Engineer: The target is a cold shock domain-containing protein from Gammaproteobacteria: MQRGDEYQPSDNLGGGEKTGSISDMVYSKGYGFIYSPGFDDNIFFHASGVEDNLFNDLHEGMDVCFSVERGNRGLVATGVKKV

The starting nanobody, numbered sequentially along its chain, is: DVQLVESGGGLVQAGGSLRVSCAASGRTDSVWLYGWFRQAPGKEREFVAAIIWDYGITYYADSVKGRFTISRDSAKNTVYLQMNSLKPEDTAVYYCAAATRFSPREYYKPSFYDYWGQGTQVTVSS

Here is the predicted structure of the unmutated complex.
């Protein structure tokens, strides 16, 4: 992923809210992934991390905002909602 | 570093049930995925079941669907494999494995897992 050539991604300003687009949905298992320019890999999210229990309303290609949790386990998106 | 210790293997008659356990210790907070694999004499290690620890999302090999159940106990950091309706072809050494990542395309591959237990023998007599 090319990042920050002539400009910096505005949606990757530290620990605050991020934006991205849904790259994958696995409805039968209750998870998906988000593409966000500030991250090297797509970011996993679970249905429980989607606001208002609206997981089934999300589709690949949708723009979303989310928060990222970091730790030994890697990155997980939470607070996921449609932009 | 994650240590995995399996237990609960043994001899059981066909049609019977057995539960094997995998106790995890060490840096278990880094583990995304636990898996059970098995290896019969002269065969390659094959996928049996997996669970995404935080979410309880499970996967099963077609050969065990409906008969085996993977589950977890967060208080004990332990993964279980409940094996029902056992068949002689289920005879194998059962291995617990752990990975610090998850992929929907790689979870069934032994090479995806970073840590392995010593295995526990399950023998199903006819």
């Amino acid at each position: 992923m090319q990042r920050g050539d002539e400009y910096q991604p505005s949606d990757n300003l530290g620990g605050g809210e991020k934006t991205g687009s849904i790259s994958d949905m696995v409805y039968s298992k209750g998870y998906g992934f988000i593409y966000s320019p500030g991250f090297d890999d797509n970011i996993f999210f679970h249905a429980s991390g989607v606001e208002d229990n609206l997981f089934n309303d999300l589709h690949e290609g949708m723009d979303v905002c989310f928060s990222v949790e970091r730790g030994n386990r890697g990155l997980v998106a939470t607070g996921v909602k449609k932009v | 570093d994650v240590q995995l210790v399996e237990s609960g293997g043994g001899l059981v008659q066909a049609g019977g049930s057995l539960r094997v356990s995998c106790a995890a210790s060490g840096r278990t907070d880094s583990v995304w995925l636990y898996g059970w694999f098995r290896q019969a004499p002269g065969k390659e290690r094959e996928f049996v079941a997996a669970i995404i620890w935080d979410y309880g999302i499970t996967y099963y090999a077609d050969s065990v669907k409906g008969r085996f159940t993977i589950s977890r106990d967060s208080a004990k950091n332990t993964v279980y494999l409940q094996m029902n309706s056992l068949k002689p072809e289920d005879t194998a050494v059962y291995y617990c494995a752990a990975a610090t990542r998850f992929s929907p395309r790689e979870y069934y591959k032994p090479s995806f897992y970073d840590y392995w237990g010593q295995g526990t023998q399950v023998t199903v007599s006819s």

Analyst: All structures and binding outcomes here are computed predictions, and none has been measured.

Engineer: The first candidate combines Ser30→Leu and Trp32→Tyr in CDR1 with Tyr55→Trp in CDR2. On the target, Ser30 touches Asn72, while Tyr55 lies against Phe44 and His46. Trp32 meets Phe44, Arg73 and Val76, and hydrogen-bonds to Arg73's backbone. What happens?

Analyst: It is a large predicted loss against the starting design. No reliable binding arrangement emerges, and with three simultaneous mutations, none can be singled out.

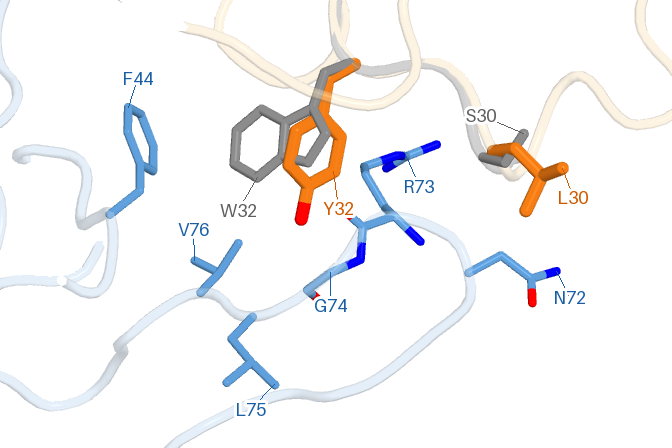
Trp32→Tyr and Ser30→Leu are overlaid on the earlier pose near target Phe44, Asn72, Arg73 and Val76, with old side chains gray, new ones orange and target residues blue. Throughout, dashed lines are the polar contacts of just the one model drawn; the text goes by what most predictions agree on, which may be fewer bonds.

Engineer: What about Tyr55→Ile alone, replacing the ring against the target's Phe44 and His46?

Analyst: Predicted affinity is far lower, and the nanobody's placement is uncertain. A branched aliphatic side chain probably cannot replace a flat ring against two aromatic partners.

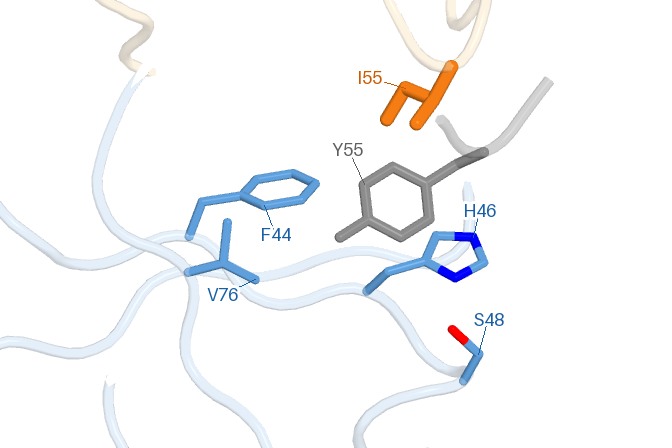
Tyr55→Ile is shown with target Phe44, His46, Ser48 and Val76.

Engineer: And Ser30→Ala, Trp32→Phe and Tyr55→Arg? That changes the residues facing the target's Asn72, its Phe44, Arg73 and Val76 patch, and its Phe44 and His46 pair.

Analyst: The combination is predicted to be very harmful, leaving no trustworthy pose. Losing the ring at 55 could contribute, but the effects aren't separable.

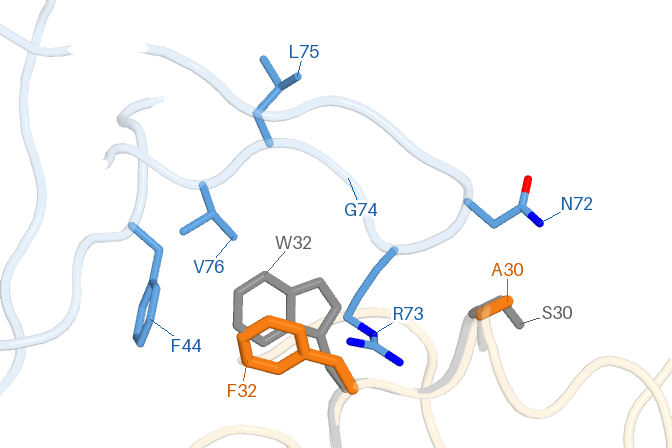
Trp32→Phe and Ser30→Ala are overlaid on the earlier pose near target Phe44, Asn72, Arg73 and Val76.

Engineer: Take Ser30→Asp, beside target Asn72, with Thr58→Ile and Tyr59→Phe in CDR2. Thr58's backbone hydrogen-bonds to target Lys29, and Tyr59 rests against that lysine while hydrogen-bonding to target Tyr31.

Analyst: That candidate is inferior by the score, and its contacts can't be read with confidence. Phenylalanine lacks tyrosine's hydroxyl, so a missing bond to Tyr31 is one possible cause among several.

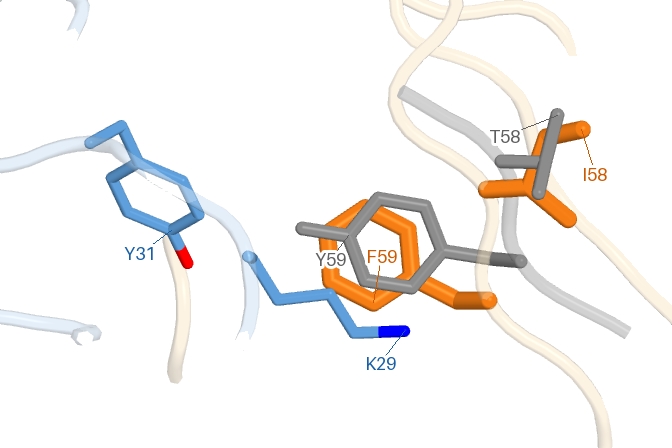
Tyr59→Phe and Thr58→Ile appear with target Lys29 and Tyr31.

Engineer: In CDR3, Pro104 sits against the target's Phe33. How does Pro104→Tyr fare?

Analyst: Predicted affinity is lower, with no dependable pose. Proline may both fit compactly against that ring and hold the loop in shape, which tyrosine would do less well.

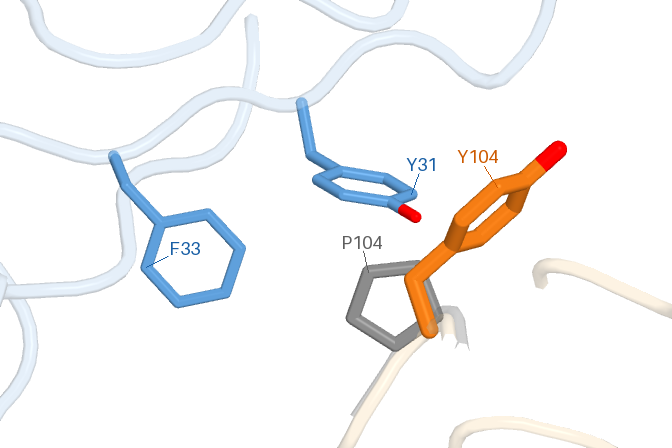
Pro104→Tyr is overlaid on the earlier pose beside target Tyr31 and Phe33.

Engineer: Asp29 in CDR1 hydrogen-bonds to target Asn72 and, through its backbone, to Arg73. What does Asp29→Gly do?

Analyst: It is predicted to be harmless, though no better, so the starting design remains the running best. The backbone bond to Arg73 survives and the Asn72 bond goes, suggesting this side chain adds little.

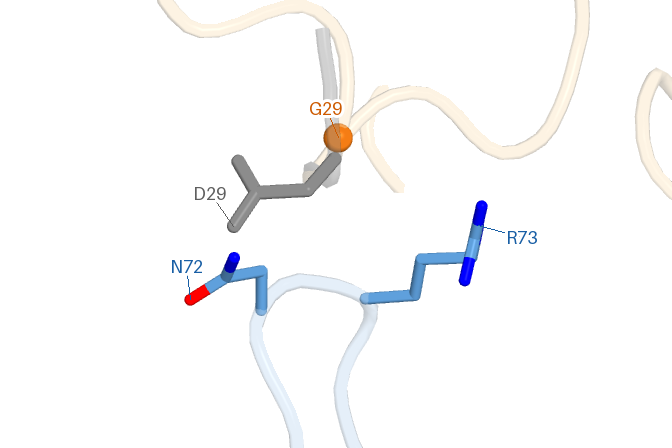
Asp29→Gly is shown with target Asn72 and Arg73.

Engineer: How about Ile57→Pro, where CDR2 leans on the target's Lys29?

Analyst: A large predicted loss follows, and the complex has no well-defined arrangement. Proline restricts the backbone and removes its amide hydrogen, which might distort the stretch that meets Lys29.

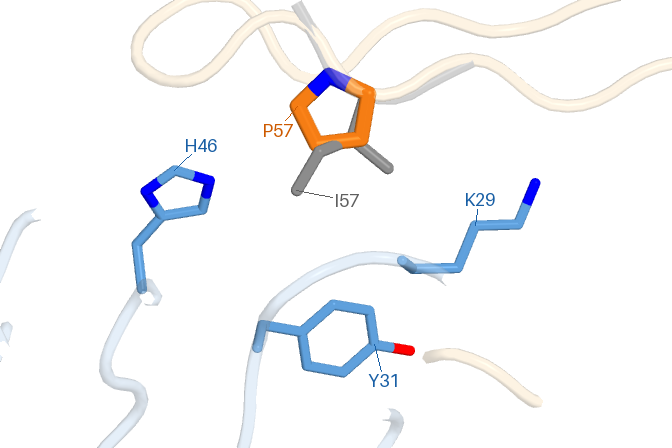
Ile57→Pro is overlaid on the earlier pose near target Lys29, Tyr31 and His46.

Engineer: Suppose we combine Arg27→Asp, Tyr55→Met and Pro104→Met. CDR1's Arg27 hydrogen-bonds to target Asn72, Tyr55 touches Phe44 and His46, and Pro104 touches Phe33.

Analyst: By the score it is far inferior, without a credible pose. It alters two positions that already look sensitive, so the charge reversal at 27 can't be judged.

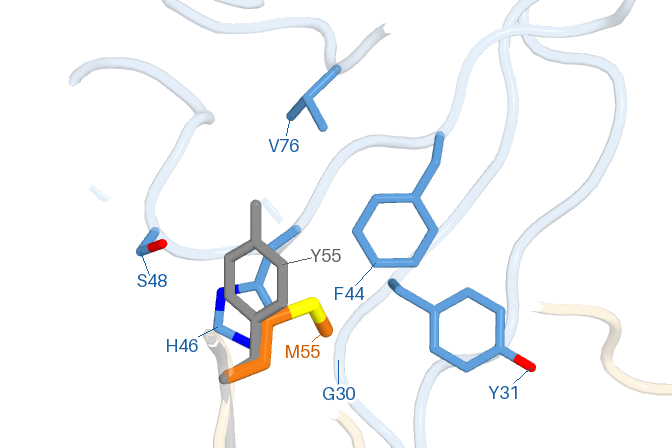
Tyr55→Met is overlaid on the earlier pose near target Tyr31, Phe44, His46 and Val76.

Engineer: And Tyr55→Trp by itself, at that contact with the target's Phe44 and His46?

Analyst: This is a predicted gain and becomes the running best. Tryptophan keeps both partners and also reaches target Val76, so its broader ring system probably covers more hydrophobic surface. The first candidate included this mutation too, which points to its CDR1 changes, alone or in combination, as the trouble there.

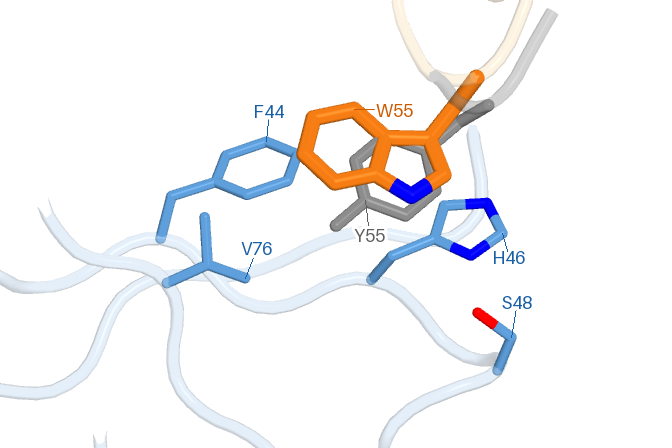
Tyr55→Trp is shown with target Phe44, His46, Ser48 and Val76.

Engineer: With Trp55 in place, CDR3's Phe102 touches the target's Tyr31 and Phe33. What about Phe102→Trp?

Analyst: Predicted affinity is lower than for the running best. The tryptophan keeps Tyr31 but trades Phe33 for Phe44. In these surroundings, the larger ring may not settle against all three.

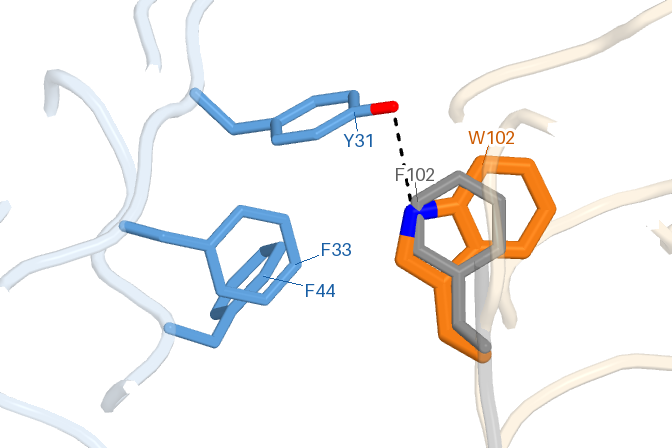
Phe102→Trp appears with target Tyr31, Phe33 and Phe44.

Engineer: Next is Tyr59→Thr, replacing the residue that lies along target Lys29 and hydrogen-bonds to Tyr31.

Analyst: It is predicted to be harmful. Threonine only grazes Lys29 and loses the bond, presumably because it is too short. Elsewhere, binder Ile57 picks up target Tyr31, while binder Pro104 touches target Asp24 and binder Arg105 forms a salt bridge with it. Those additions apparently don't compensate.

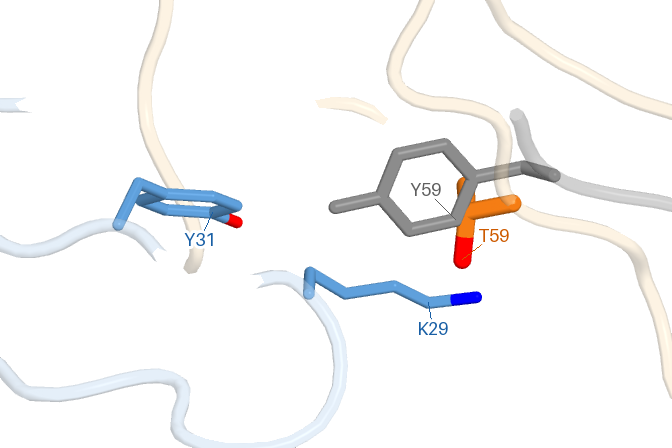
Tyr59→Thr is shown with target Lys29 and Tyr31.

Engineer: The binder's Val31, in CDR1, makes a backbone hydrogen bond to target Arg73. What comes of Val31→Thr?

Analyst: A large predicted loss, with the binding mode unresolved. The contacts don't explain it, since threonine is similar in shape and offers the same backbone.

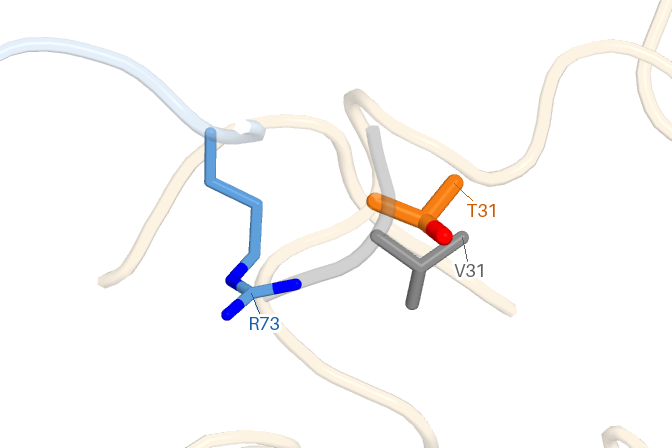
Val31→Thr is shown beside target Arg73.

Engineer: What if Ile57→Val shortens the side chain resting on the target's Lys29?

Analyst: Predicted affinity is essentially unchanged, and the running best keeps isoleucine. Valine holds on to Lys29 and also touches target Tyr31. Unlike proline, it probably preserves the backbone's shape.

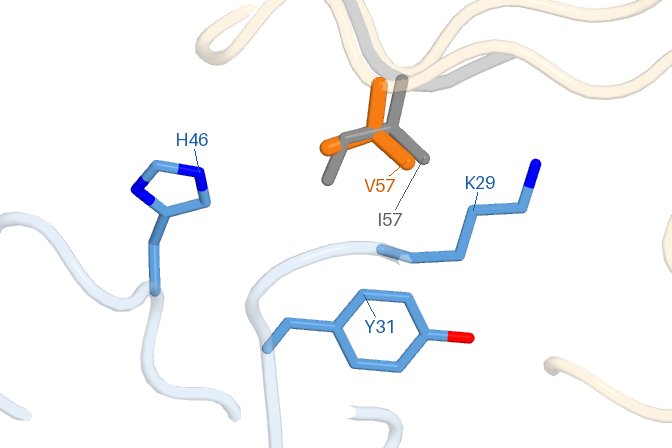
Ile57→Val appears with target Lys29, Tyr31 and His46.

Engineer: Consider Ser30→Asp, Tyr59→Thr and Phe102→His. On the target, Ser30 now only brushes Asn72 and Arg73, Tyr59 engages Lys29 and Tyr31, and Phe102 meets Tyr31 and Phe33.

Analyst: Together they are predicted to be very harmful, and no convincing pose appears. Thr59 is already unfavorable alone. A more polar ring at 102 may add to the cost, though that isn't isolated.

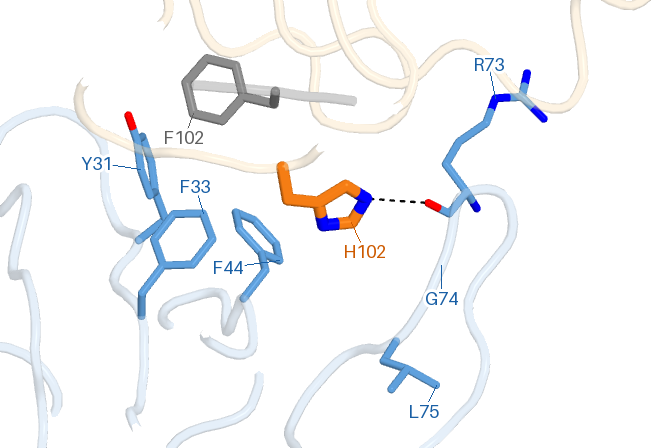
Phe102→His is shown with target Tyr31, Phe33, Phe44 and Arg73.

Engineer: How do Val31→Gly, Ile57→Leu and Pro104→Leu do? The old residues supply a backbone bond to target Arg73 and contacts with Lys29 and Phe33, respectively.

Analyst: They are far inferior by the score, with no clear docking position. Introducing glycine and removing proline could loosen two loops, but no one mutation can be blamed.

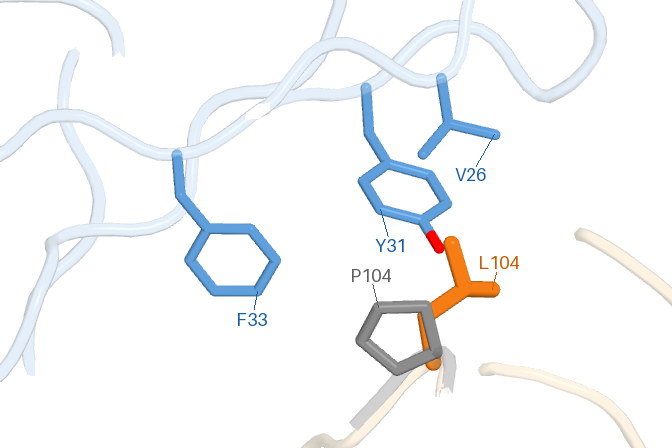
Pro104→Leu is overlaid on the earlier pose near target Val26, Tyr31 and Phe33.

Engineer: Trp55 spans the target's Phe44, His46 and Val76. What is the outcome of Trp55→Leu?

Analyst: Predicted affinity falls sharply, and the pose becomes unreliable. As with isoleucine, hydrophobicity alone seems insufficient without an aromatic face.

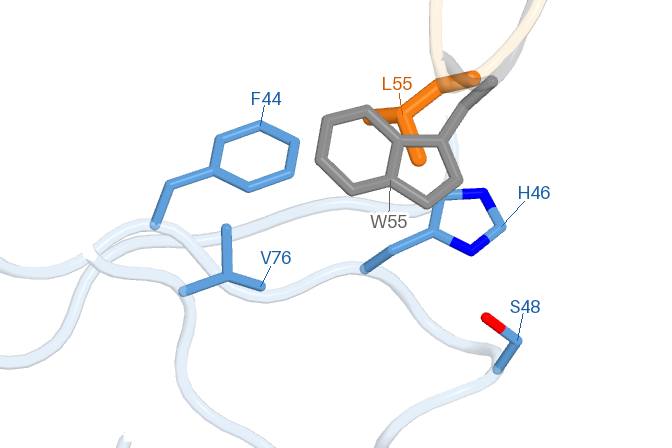
Trp55→Leu is overlaid on the earlier pose near target Phe44, His46, Ser48 and Val76.

Engineer: What about Trp32→Phe, Leu33→Val and Phe102→Trp? Trp32 touches target Phe44, Arg73 and Val76 and bonds to Arg73's backbone. Leu33, also in CDR1, has no persistent target contact, and Phe102 touches Tyr31 and Phe33.

Analyst: That gives a large predicted gain and a new running best. Phe32 gives up the hydrogen bond but keeps those three partners and adds Gly74. Val33 still makes no lasting contact. Trp102 now touches Tyr31, Phe33 and Phe44, and hydrogen-bonds to Tyr31. Meanwhile, binder Asp29 loses its contact with target Asn72, and binder Val31 its backbone bond to Arg73.

Trp102 alone is a predicted loss, so context matters. Both 32 and 102 border target Phe44, and shrinking one ring may make room for enlarging the other. Val33 could also contribute, so the credit belongs to the set.

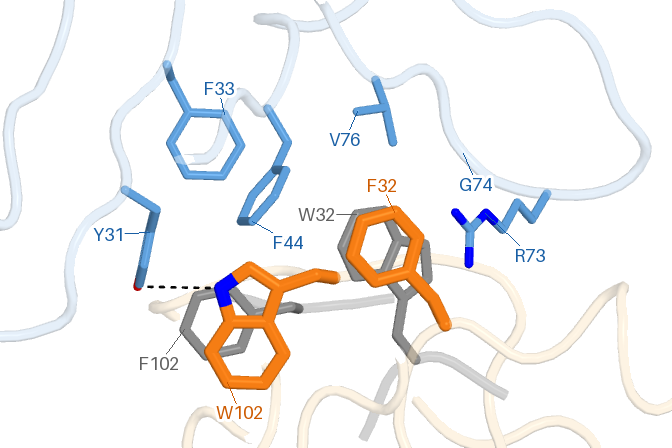
Trp32→Phe and Phe102→Trp are shown with target Tyr31, Phe33, Phe44, Arg73, Gly74 and Val76.

Engineer: Which design comes out best overall?

Analyst: That one, carrying Trp32→Phe, Leu33→Val, Tyr55→Trp and Phe102→Trp. Its interface is confidently modelled, and its predicted affinity is far higher than the starting design's. Its sequence is: DVQLVESGGGLVQAGGSLRVSCAASGRTDSVFVYGWFRQAPGKEREFVAAIIWDWGITYYADSVKGRFTISRDSAKNTVYLQMNSLKPEDTAVYYCAAATRWSPREYYKPSFYDYWGQGTQVTVSS

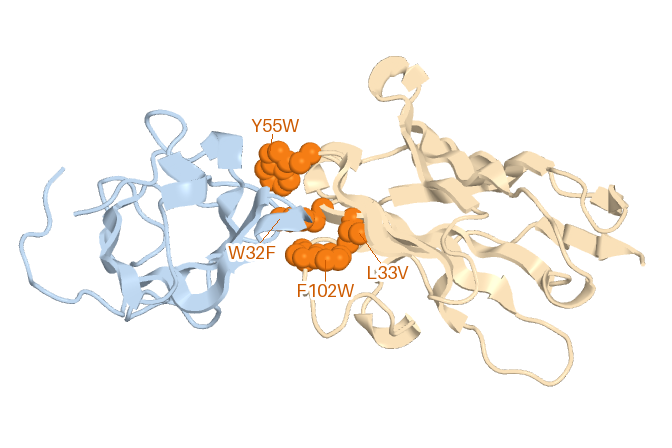
The final complex shows the target in pale blue and the binder in pale orange, with side chains that differ from the start as orange spheres.

Engineer: So what does this target want from a binder?

Analyst: The predictions favor covering its aromatic strand surface, Tyr31, Phe33, Phe44 and His46, with rings that fit together. Binder position 55 wants an aromatic, with tryptophan the best tried. Phe32 and Trp102 are favored as a set with Val33, and compact Pro104 suits the spot against target Phe33.

Around the target's Lys29, they favor isoleucine or valine at binder position 57, the backbone bond from Thr58, and Tyr59 reaching target Tyr31. At the target's loop, binder Asp54 forms a salt bridge with Arg73 and Thr100 bonds backbone to backbone with Gly74, though neither is probed by mutation. The binder's Asp29 side chain looks dispensable.

The predictions argue against aliphatic residues at binder position 55, proline at 57, threonine at 31 or 59, replacing Pro104, and enlarging 102 without adjusting its surroundings.